# Side-chain changes in an antibody Fv modelled against a Paenibacillaceae protein

Target sequence: MADKRWSYNPKPVKLGATDKSRLEAAVKQAVTASPELTQRVHRVEVKAGRIYLYCLHEQFGWDDPEAQFIKPLIEGKYAEFPMARITLFDTHGDKCEAAFQRHTGQWVSLYEGNVTECLGFIEEDNQWFL

Starting antibody Fv: VH: EVQLQQSGPVLVKPGASVKISCKASGYTSSSYIMHWVRQSNGKSLEWIGRIYSKTGSTSYKHNFKDKASLTVDKSSSTAYMELHSLTSEDSAVYYCARKLFRYWGQGTTLTVSS VL: QAVVTQESALTTSPGETVTLTCRSSTGAVTEGHRANWVQEKPDHLFTGLIAGTEERFPGVPARFSGSLIGDKAALTITGAQTEDEAIYFCALMHDGLRVFGGGTKLTVL

Structure prediction before any mutation:
């Protein structure tokens, strides 16, 4: 029996269009079914073997009449930020990791499990996924 | 503000099975990942496995796959670990832990003695 | 069959900086091992300190920090206090599973 160890820097799986669409729909449904995730998640994106959950943060000074914003804010006051990322290492989502992004742009992996467990981890653990 | 209350100490004979409970209280999500760990000889920790409460999905360390069975009861916010075919080597303190080992139960002492 | 190794005991004094280490038998510890640090105080009182190598849980004092130093995960206590006397465990991810170290008993005299 071949015993393959987890690579500690594995590359995301390459997803075909059908698997990408299926995964995106399943994650959107899971978000909608979760009061905690629905509250925080603005957008779901599947890209390059990764699932991104985006949130909105109100920008300081959005209502300042003397401020001149170079780029438009979402709904006049928000910017979009990635709150969480799930990386897939197989097409069925059996080996995944969940990560948050530091203010420096670095992604920090906190949990390893299947895609459903990673969503559950993100849902439960609010201190990193705000 | 999550408190994990485990069932009380257990004394059994070799060959028995036992079921240890872990009930969450305080403000807590009904969707969680519960880890189970044992402490032998008052020091060594061994990870046994984990369960995702929403689906019942489990993962076990290989040496515990035939020893432990993890379940949850969503209606009571209680997770369970059943231990099978006990020997004296299974005598230990057993813990549940949540939020990636942030919160731990108080432990359940299991003594397997002839 | 990874083995995770910690110092069995360390002694420090109040106000000193002490570093506990966590080594893997399979090679260098990386961010992919997602090191956790856990504190055990008397009467089996376990509390999580660090996840994901460096990320403190809320309420954990800032004197506790996690890092990678050389080939090991490390827990550094900057300005140790008498209440920091405890056993400290690390846990590393290996093959999708958790492996705990043997624990380091820290004495603060």
């Amino acid at each position: 029996m071949a015993d393959k160890r987890w690579s500690y820097n594995p590359k995301p799986v390459k997803l075909g269009a059908t698997d990408k669409s299926r995964l995106e729909a399943a994650v959107k449904q899971a978000v909608t079914a979760s009061p905690e995730l629905t509250q925080r998640v603005h957008r779901v994106e599947v890209k390059a073997g990764r699932i991104y959950l985006y949130c909105l943060h109100e920008q300081f000074g959005w209502d300042d009449p003397e401020a001149q914003f170079i780029k438009p804010l979402i709904e006049g006051k928000y910017a979009e930020f990635p709150m969480a990322r799930i990386t897939l290492f197989d097409t069925h989502g059996d080996k995944c990791e969940a990560a948050f992004q530091r203010h420096t742009g670095q992604w920090v992996s906190l949990y390893e499990g299947n895609v459903t467990e990673c969503l559950g981890f993100i849902e439960e653990d609010n201190q990193w996924f705000l | 503000e999550v408190q994990l209350q485990q069932s009380g100490p257990v004394l059994v004979k070799p060959g028995a099975s036992v079921k240890i409970s872990c009930k969450a209280s305080g403000y807590t999500s009904s969707s969680y990942i519960m880890h189970w760990v044992r402490q032998s000889n008052g020091k060594s920790l061994e990870w046994i496995g984990r369960i995702y409460s929403k689906t019942g999905s489990t993962s076990y360390k290989h040496n515990f796959k035939d020893k432990a069975s993890l379940t949850v009861d969503k209606s009571s916010s209680t997770a369970y670990m059943e231990l099978h075919s006990l020997t004296s080597e299974d005598s230990a303190v057993y813990y549940c832990a949540r939020k990636l080992f942030r919160y731990w139960g108080q432990g359940t002492t299991l003594t397997v003695s002839s | 069959q990874a083995v995770v190794t910690q110092e069995s005991a360390l002694t420090t004094s109040p106000g000193e900086t002490v570093t506990l280490t966590c080594r893997s038998s399979t090679g260098a510890v990386t961010e992919g091992h997602r090191a956790n640090w856990v504190q055990e105080k008397p009467d089996h009182l376990f509390t999580g300190l660090i996840a994901g190598t460096e990320e403190r849980f809320p309420g954990v004092p800032a004197r506790f920090s996690g890092s990678l130093i050389g080939d090991k995960a490390a827990l550094t206590i900057t300005g140790a206090q008498t209440e920091d006397e405890a056993i400290y465990f690390c846990a590393l991810m290996h093959d999708g599973l958790r492996v705990f170290g043997g624990g380091t008993k820290l004495t603060v005299l």

The target is a large polyvalent protein associated domain-containing protein from Paenibacillaceae, and the sequence may represent one domain of it. Residues are numbered sequentially along each chain, without an antibody numbering scheme.

The site spans a strand running from target Val108 to Gly113, an adjoining helix bearing Glu117, Phe121, Glu123 and Glu124, and loops carrying Tyr8 and Trp128. The heavy chain mainly faces the helix, while the light chain covers the strands and loops.

All structures are computed, and every gain, loss or preservation of binding is likewise a prediction rather than a measurement. Each trial is compared with the reference, the best design up to that point.

## Light-chain CDR3 and the target strand

Trial 1 makes the light-chain change Met93Gln. The methionine rests against target Glu112, and its backbone hydrogen-bonds to target Tyr8. The change is predicted to be advantageous and is carried into the reference. Gln93 hydrogen-bonds to the backbone of target Leu110 and Glu112. Light-chain Arg98 also gains a bond to the Glu112 backbone, while heavy-chain Ser57 loses its bond to target Glu117. An amide probably suits this position because it can pair with exposed backbone groups in a way that methionine cannot.

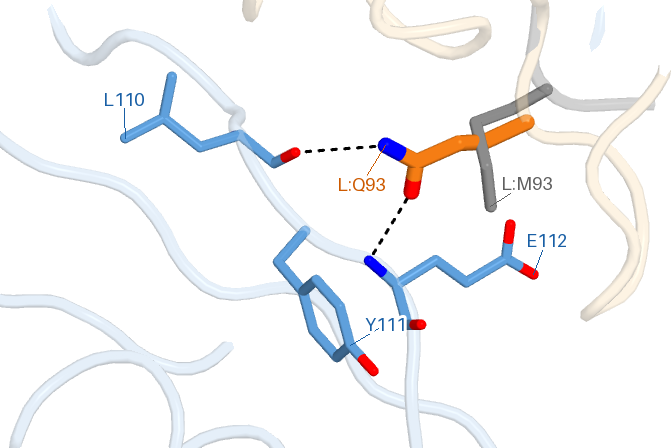
Light-chain Met93Gln beside target Leu110, Tyr111 and Glu112, with the old side chain in gray, the new one in orange and target residues in blue. Each close-up shows one of several predicted models, with close polar atoms joined by dashes; the description keeps to bonds found in a majority of the models.

Trial 2 introduces light-chain Gln93Asn, shortening the side chain that bonds to the backbone of target Leu110 and Glu112. This is predicted to be strongly damaging, and the variant has no reliable placement on the target. Asparagine keeps the amide but is one methylene shorter, which suggests that reach matters as well as chemistry.

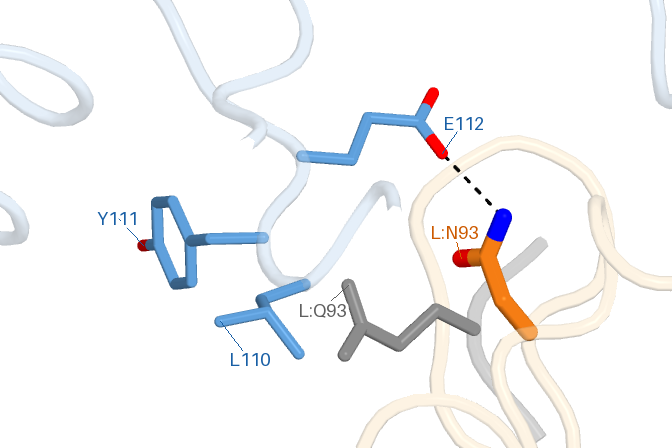
Light-chain Gln93Asn with target Leu110, Tyr111 and Glu112.

## The helix face and light-chain CDR2

In trial 3, heavy-chain Tyr52Val replaces a CDR2 ring that lies across target Thr116, Glu117 and Gly120. The change is predicted to be severely damaging. Valine touches only Glu117, and a new hydrogen bond from heavy-chain Arg102 to target Gln127 does not compensate. Glycine leaves a shallow patch on the helix, which a broad ring probably covers much better than a short, branched side chain.

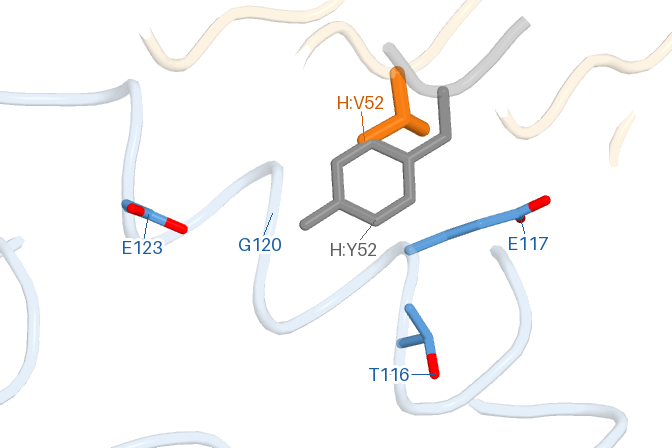
Heavy-chain Tyr52Val with target Thr116, Glu117, Gly120 and Glu123.

Trial 4 tests heavy-chain Leu100Val in CDR3, where leucine nestles against target Tyr111 and Phe121. The substitution is predicted to be highly damaging, and the modelled complex is too uncertain for contacts to be assigned. Valine is also hydrophobic, but it is shorter and branches nearer the backbone, so it may fail to fill the space beside these rings.

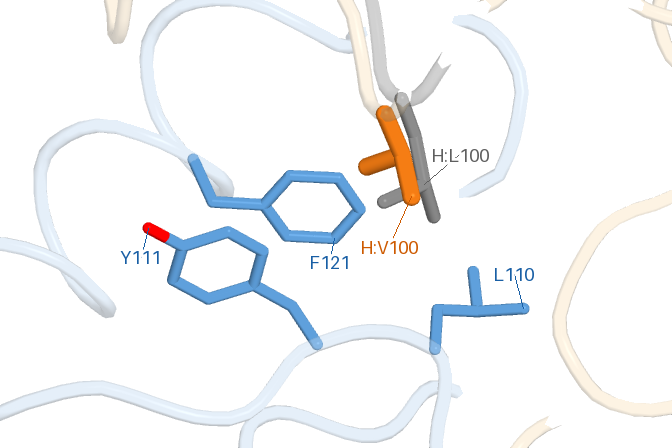
Heavy-chain Leu100Val with target Leu110, Tyr111 and Phe121.

Trial 5 makes light-chain Arg56Trp at a CDR2 position with no persistent target contact. The change is predicted to be strongly damaging and leaves no dependable binding arrangement. Target contacts do not explain this result, although a bulky ring or the lost charge might disturb the loop, whose neighbouring residues do touch the target.

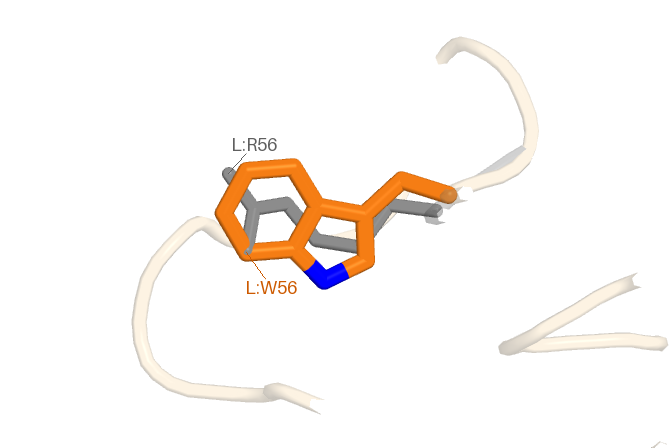
Light-chain Arg56Trp, laid onto the reference pose, with no target residue near enough to be drawn.

Trial 6 returns to the leucine that sits against target Tyr111 and Phe121, with heavy-chain Leu100Met. Methionine is predicted to be severely damaging. It touches the same aromatic residues, but light-chain Arg98 loses its hydrogen bond to the target Glu112 backbone. Together with the valine result, this suggests that leucine's particular shape helps seat the antibody and that hydrophobicity alone is insufficient.

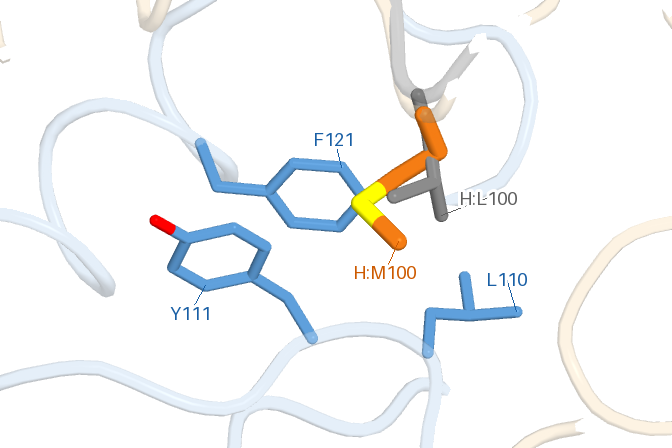
Heavy-chain Leu100Met with target Leu110, Tyr111 and Phe121.

In trial 7, light-chain Phe57Gln replaces a CDR2 ring that leans on target Trp128. The change is predicted to be highly damaging, and the antibody cannot be positioned with confidence. A flexible, polar side chain is probably a poor substitute for a flat, nonpolar surface against the tryptophan.

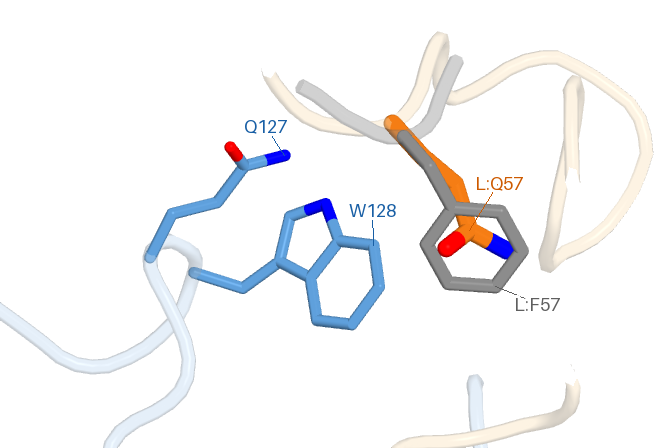
Light-chain Phe57Gln with target Gln127 and Trp128.

Trial 8, light-chain Phe57Gly, removes the side chain facing target Trp128 altogether. This too is predicted to be strongly damaging, and no trustworthy complex emerges. Glycine may loosen the loop, but the simplest explanation covering both substitutions is the loss of ring packing.

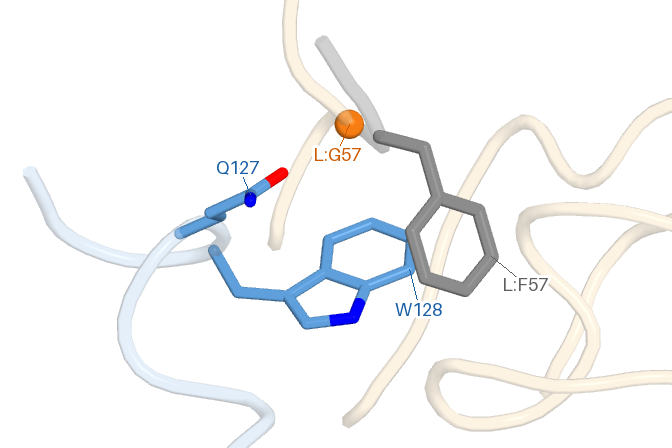
Light-chain Phe57Gly with target Gln127 and Trp128.

## Light-chain residues around target Glu97 and Glu112

Trial 9 introduces light-chain Arg34Thr in CDR1. The arginine forms salt bridges with target Glu97 and Glu112, hydrogen-bonds to Ser109 and lies along Ser109, Leu110 and Tyr111. The change is predicted to be severely damaging. Threonine touches Ser109 and Leu110 and hydrogen-bonds to Glu112, but no longer contacts Glu97 or Tyr111. Light-chain Gln93 and Arg98 trade their bonds to the Glu112 backbone for packing and a salt bridge, respectively, with that same residue. Threonine is probably too short to span the site, and the surrounding bonds shift as a result.

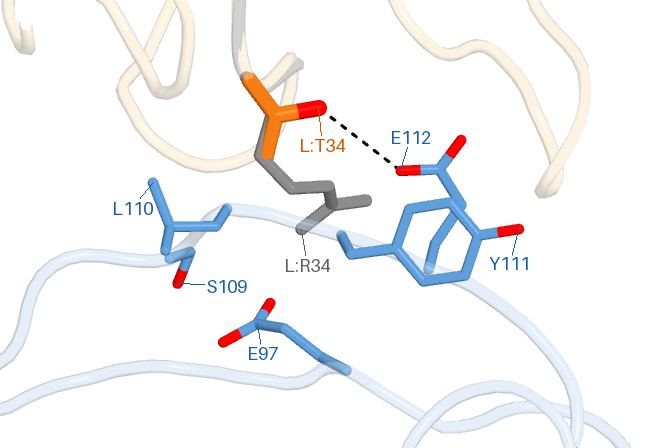
Light-chain Arg34Thr with target Glu97, Ser109, Leu110, Tyr111 and Glu112.

Trial 10 makes light-chain Arg98Lys, replacing the CDR3 arginine that bonds to the backbone of target Glu112. The exchange is predicted to be highly damaging. Lysine keeps the positive charge but makes no lasting contact with the target. The position thus appears to depend on the reach and hydrogen-bonding geometry of the guanidinium group.

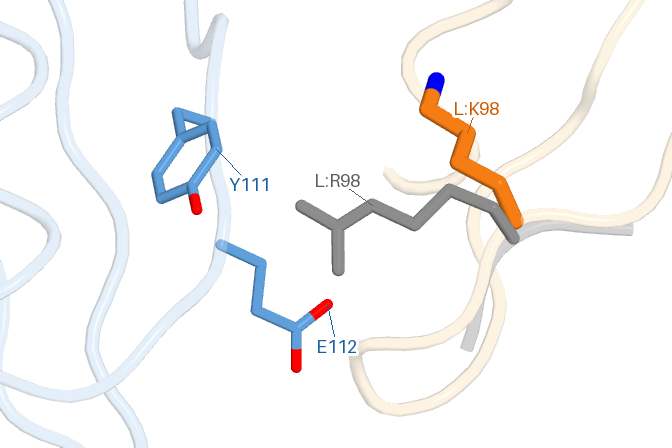
Light-chain Arg98Lys with target Tyr111 and Glu112.

In trial 11, light-chain Arg34Met replaces the arginine linking target Glu97, Ser109 and Glu112 with a long, nonpolar side chain. The change is predicted to be damaging, though less so than threonine. Methionine lies against Glu97 and the stretch from Ser109 to Glu112 without forming polar bonds. Light-chain Gln93 gains packing on Glu112, while light-chain Arg98 loses its bond to that residue's backbone. Length seems to preserve the surface fit, but the glutamates lose a polar partner.

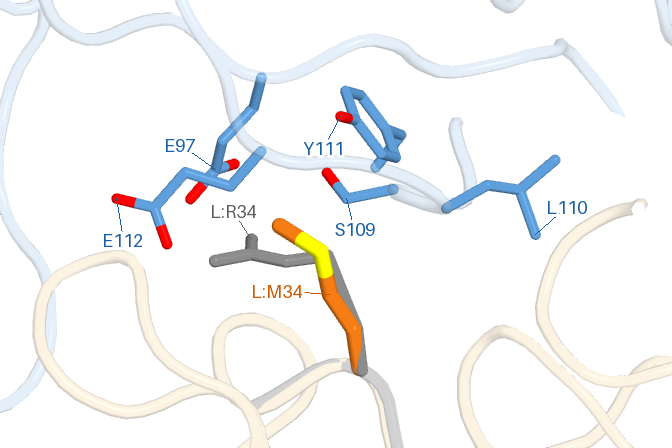
Light-chain Arg34Met with target Glu97, Ser109, Leu110, Tyr111 and Glu112.

Trial 12 tests light-chain Arg34His, again removing the arginine's salt bridges to target Glu97 and Glu112. Histidine is predicted to be tolerated, performing about as well as the reference, which keeps arginine. It hydrogen-bonds to Glu97 and the Ser109 backbone, and rests against Glu97, Ser109 and Leu110. Elsewhere, light-chain Thr30 gains contact with target Tyr8, and heavy-chain Tyr52 loses contact with target Glu117. The substitutions at position 34 together suggest that a salt bridge is dispensable if the side chain still lies along the strand and offers Glu97 a hydrogen bond.

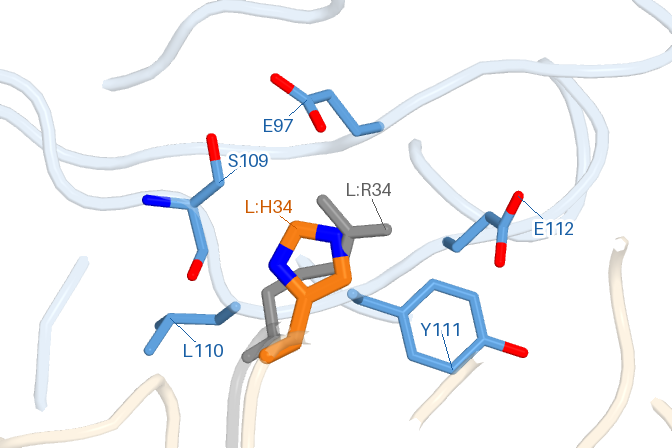
Light-chain Arg34His with target Glu97, Ser109, Leu110, Tyr111 and Glu112.

## Light-chain loop positions flanking the strand

Trial 13 makes light-chain Gly52Leu in CDR2, where glycine only grazes target Val108, Ser109 and Leu110. The change is predicted to be strongly damaging, and no credible docking arrangement is found. There may be too little room for leucine so close to the strand, or the loop may need a backbone conformation that favors glycine.

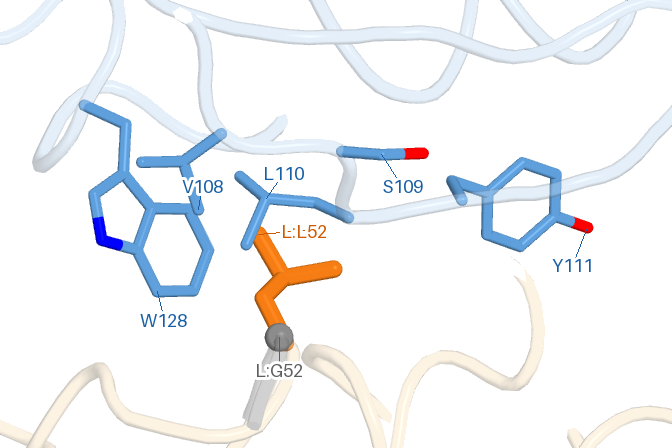
Light-chain Gly52Leu, laid onto the reference pose, with target Val108, Ser109, Leu110, Tyr111 and Trp128.

Trial 14 introduces light-chain Asp95Asn in CDR3. In the reference, the aspartate forms a salt bridge with target Lys95. The change is predicted to be advantageous and joins the reference. Asn95 gives up the salt bridge and only brushes target Glu112, while light-chain Glu31 gains contact with target Tyr8. The new residue's own contacts do not explain the gain. One possibility is that removing a negative charge eases repulsion near Glu112.

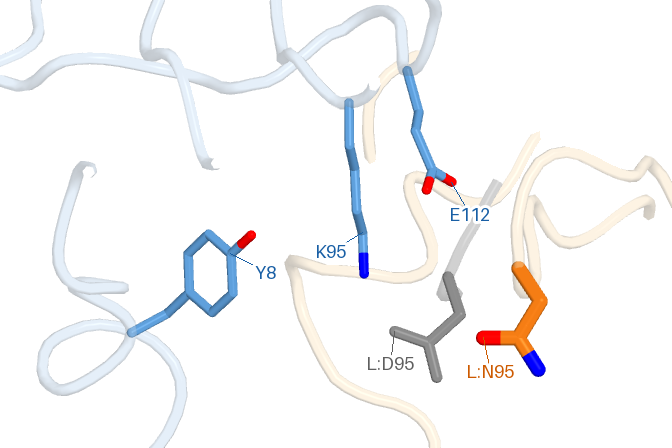
Light-chain Asp95Asn with target Tyr8, Lys95 and Glu112.

## The resulting design

The best design overall carries light-chain Met93Gln and Asp95Asn, with the heavy chain unchanged. It is predicted to be much better than the starting antibody, although confidence in its modelled interface is moderate.

Final antibody Fv: VH: EVQLQQSGPVLVKPGASVKISCKASGYTSSSYIMHWVRQSNGKSLEWIGRIYSKTGSTSYKHNFKDKASLTVDKSSSTAYMELHSLTSEDSAVYYCARKLFRYWGQGTTLTVSS VL: QAVVTQESALTTSPGETVTLTCRSSTGAVTEGHRANWVQEKPDHLFTGLIAGTEERFPGVPARFSGSLIGDKAALTITGAQTEDEAIYFCALQHNGLRVFGGGTKLTVL

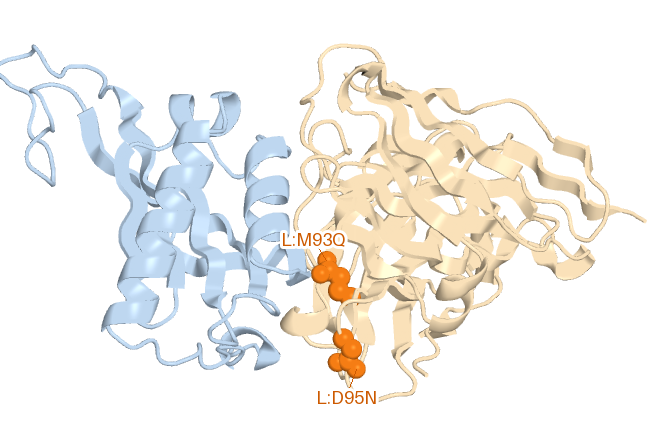
The whole final complex, with the target in pale blue, the antibody in pale orange and side chains that differ from the start as orange spheres.

## What the target favors

Along the target strand, the predictions favor polar side chains long enough to reach the backbone: light-chain Gln93 for target Leu110 and Glu112, and light-chain Arg98 for Glu112. Light-chain position 34 suits arginine or histidine, each able to bond to target Glu97. A neutral amide is preferred to an acid at light-chain position 95.

Packing appears to rest on heavy-chain Tyr52 over target Gly120, heavy-chain Leu100 against target Phe121, and light-chain Phe57 against target Trp128. Salt bridges from heavy-chain Arg50, Lys54 and Arg98 to the helix glutamates, and from light-chain Glu54 and Glu55 to target Arg102, are present in both the starting and final models but remain untested.

The predictions argue against removing the rings at heavy-chain 52 and light-chain 57, adding bulk at light-chain Gly52, or placing tryptophan at light-chain 56. They also disfavor seemingly conservative swaps at heavy-chain Leu100 and light-chain Gln93 and Arg98, where length and shape appear to matter as much as chemical class.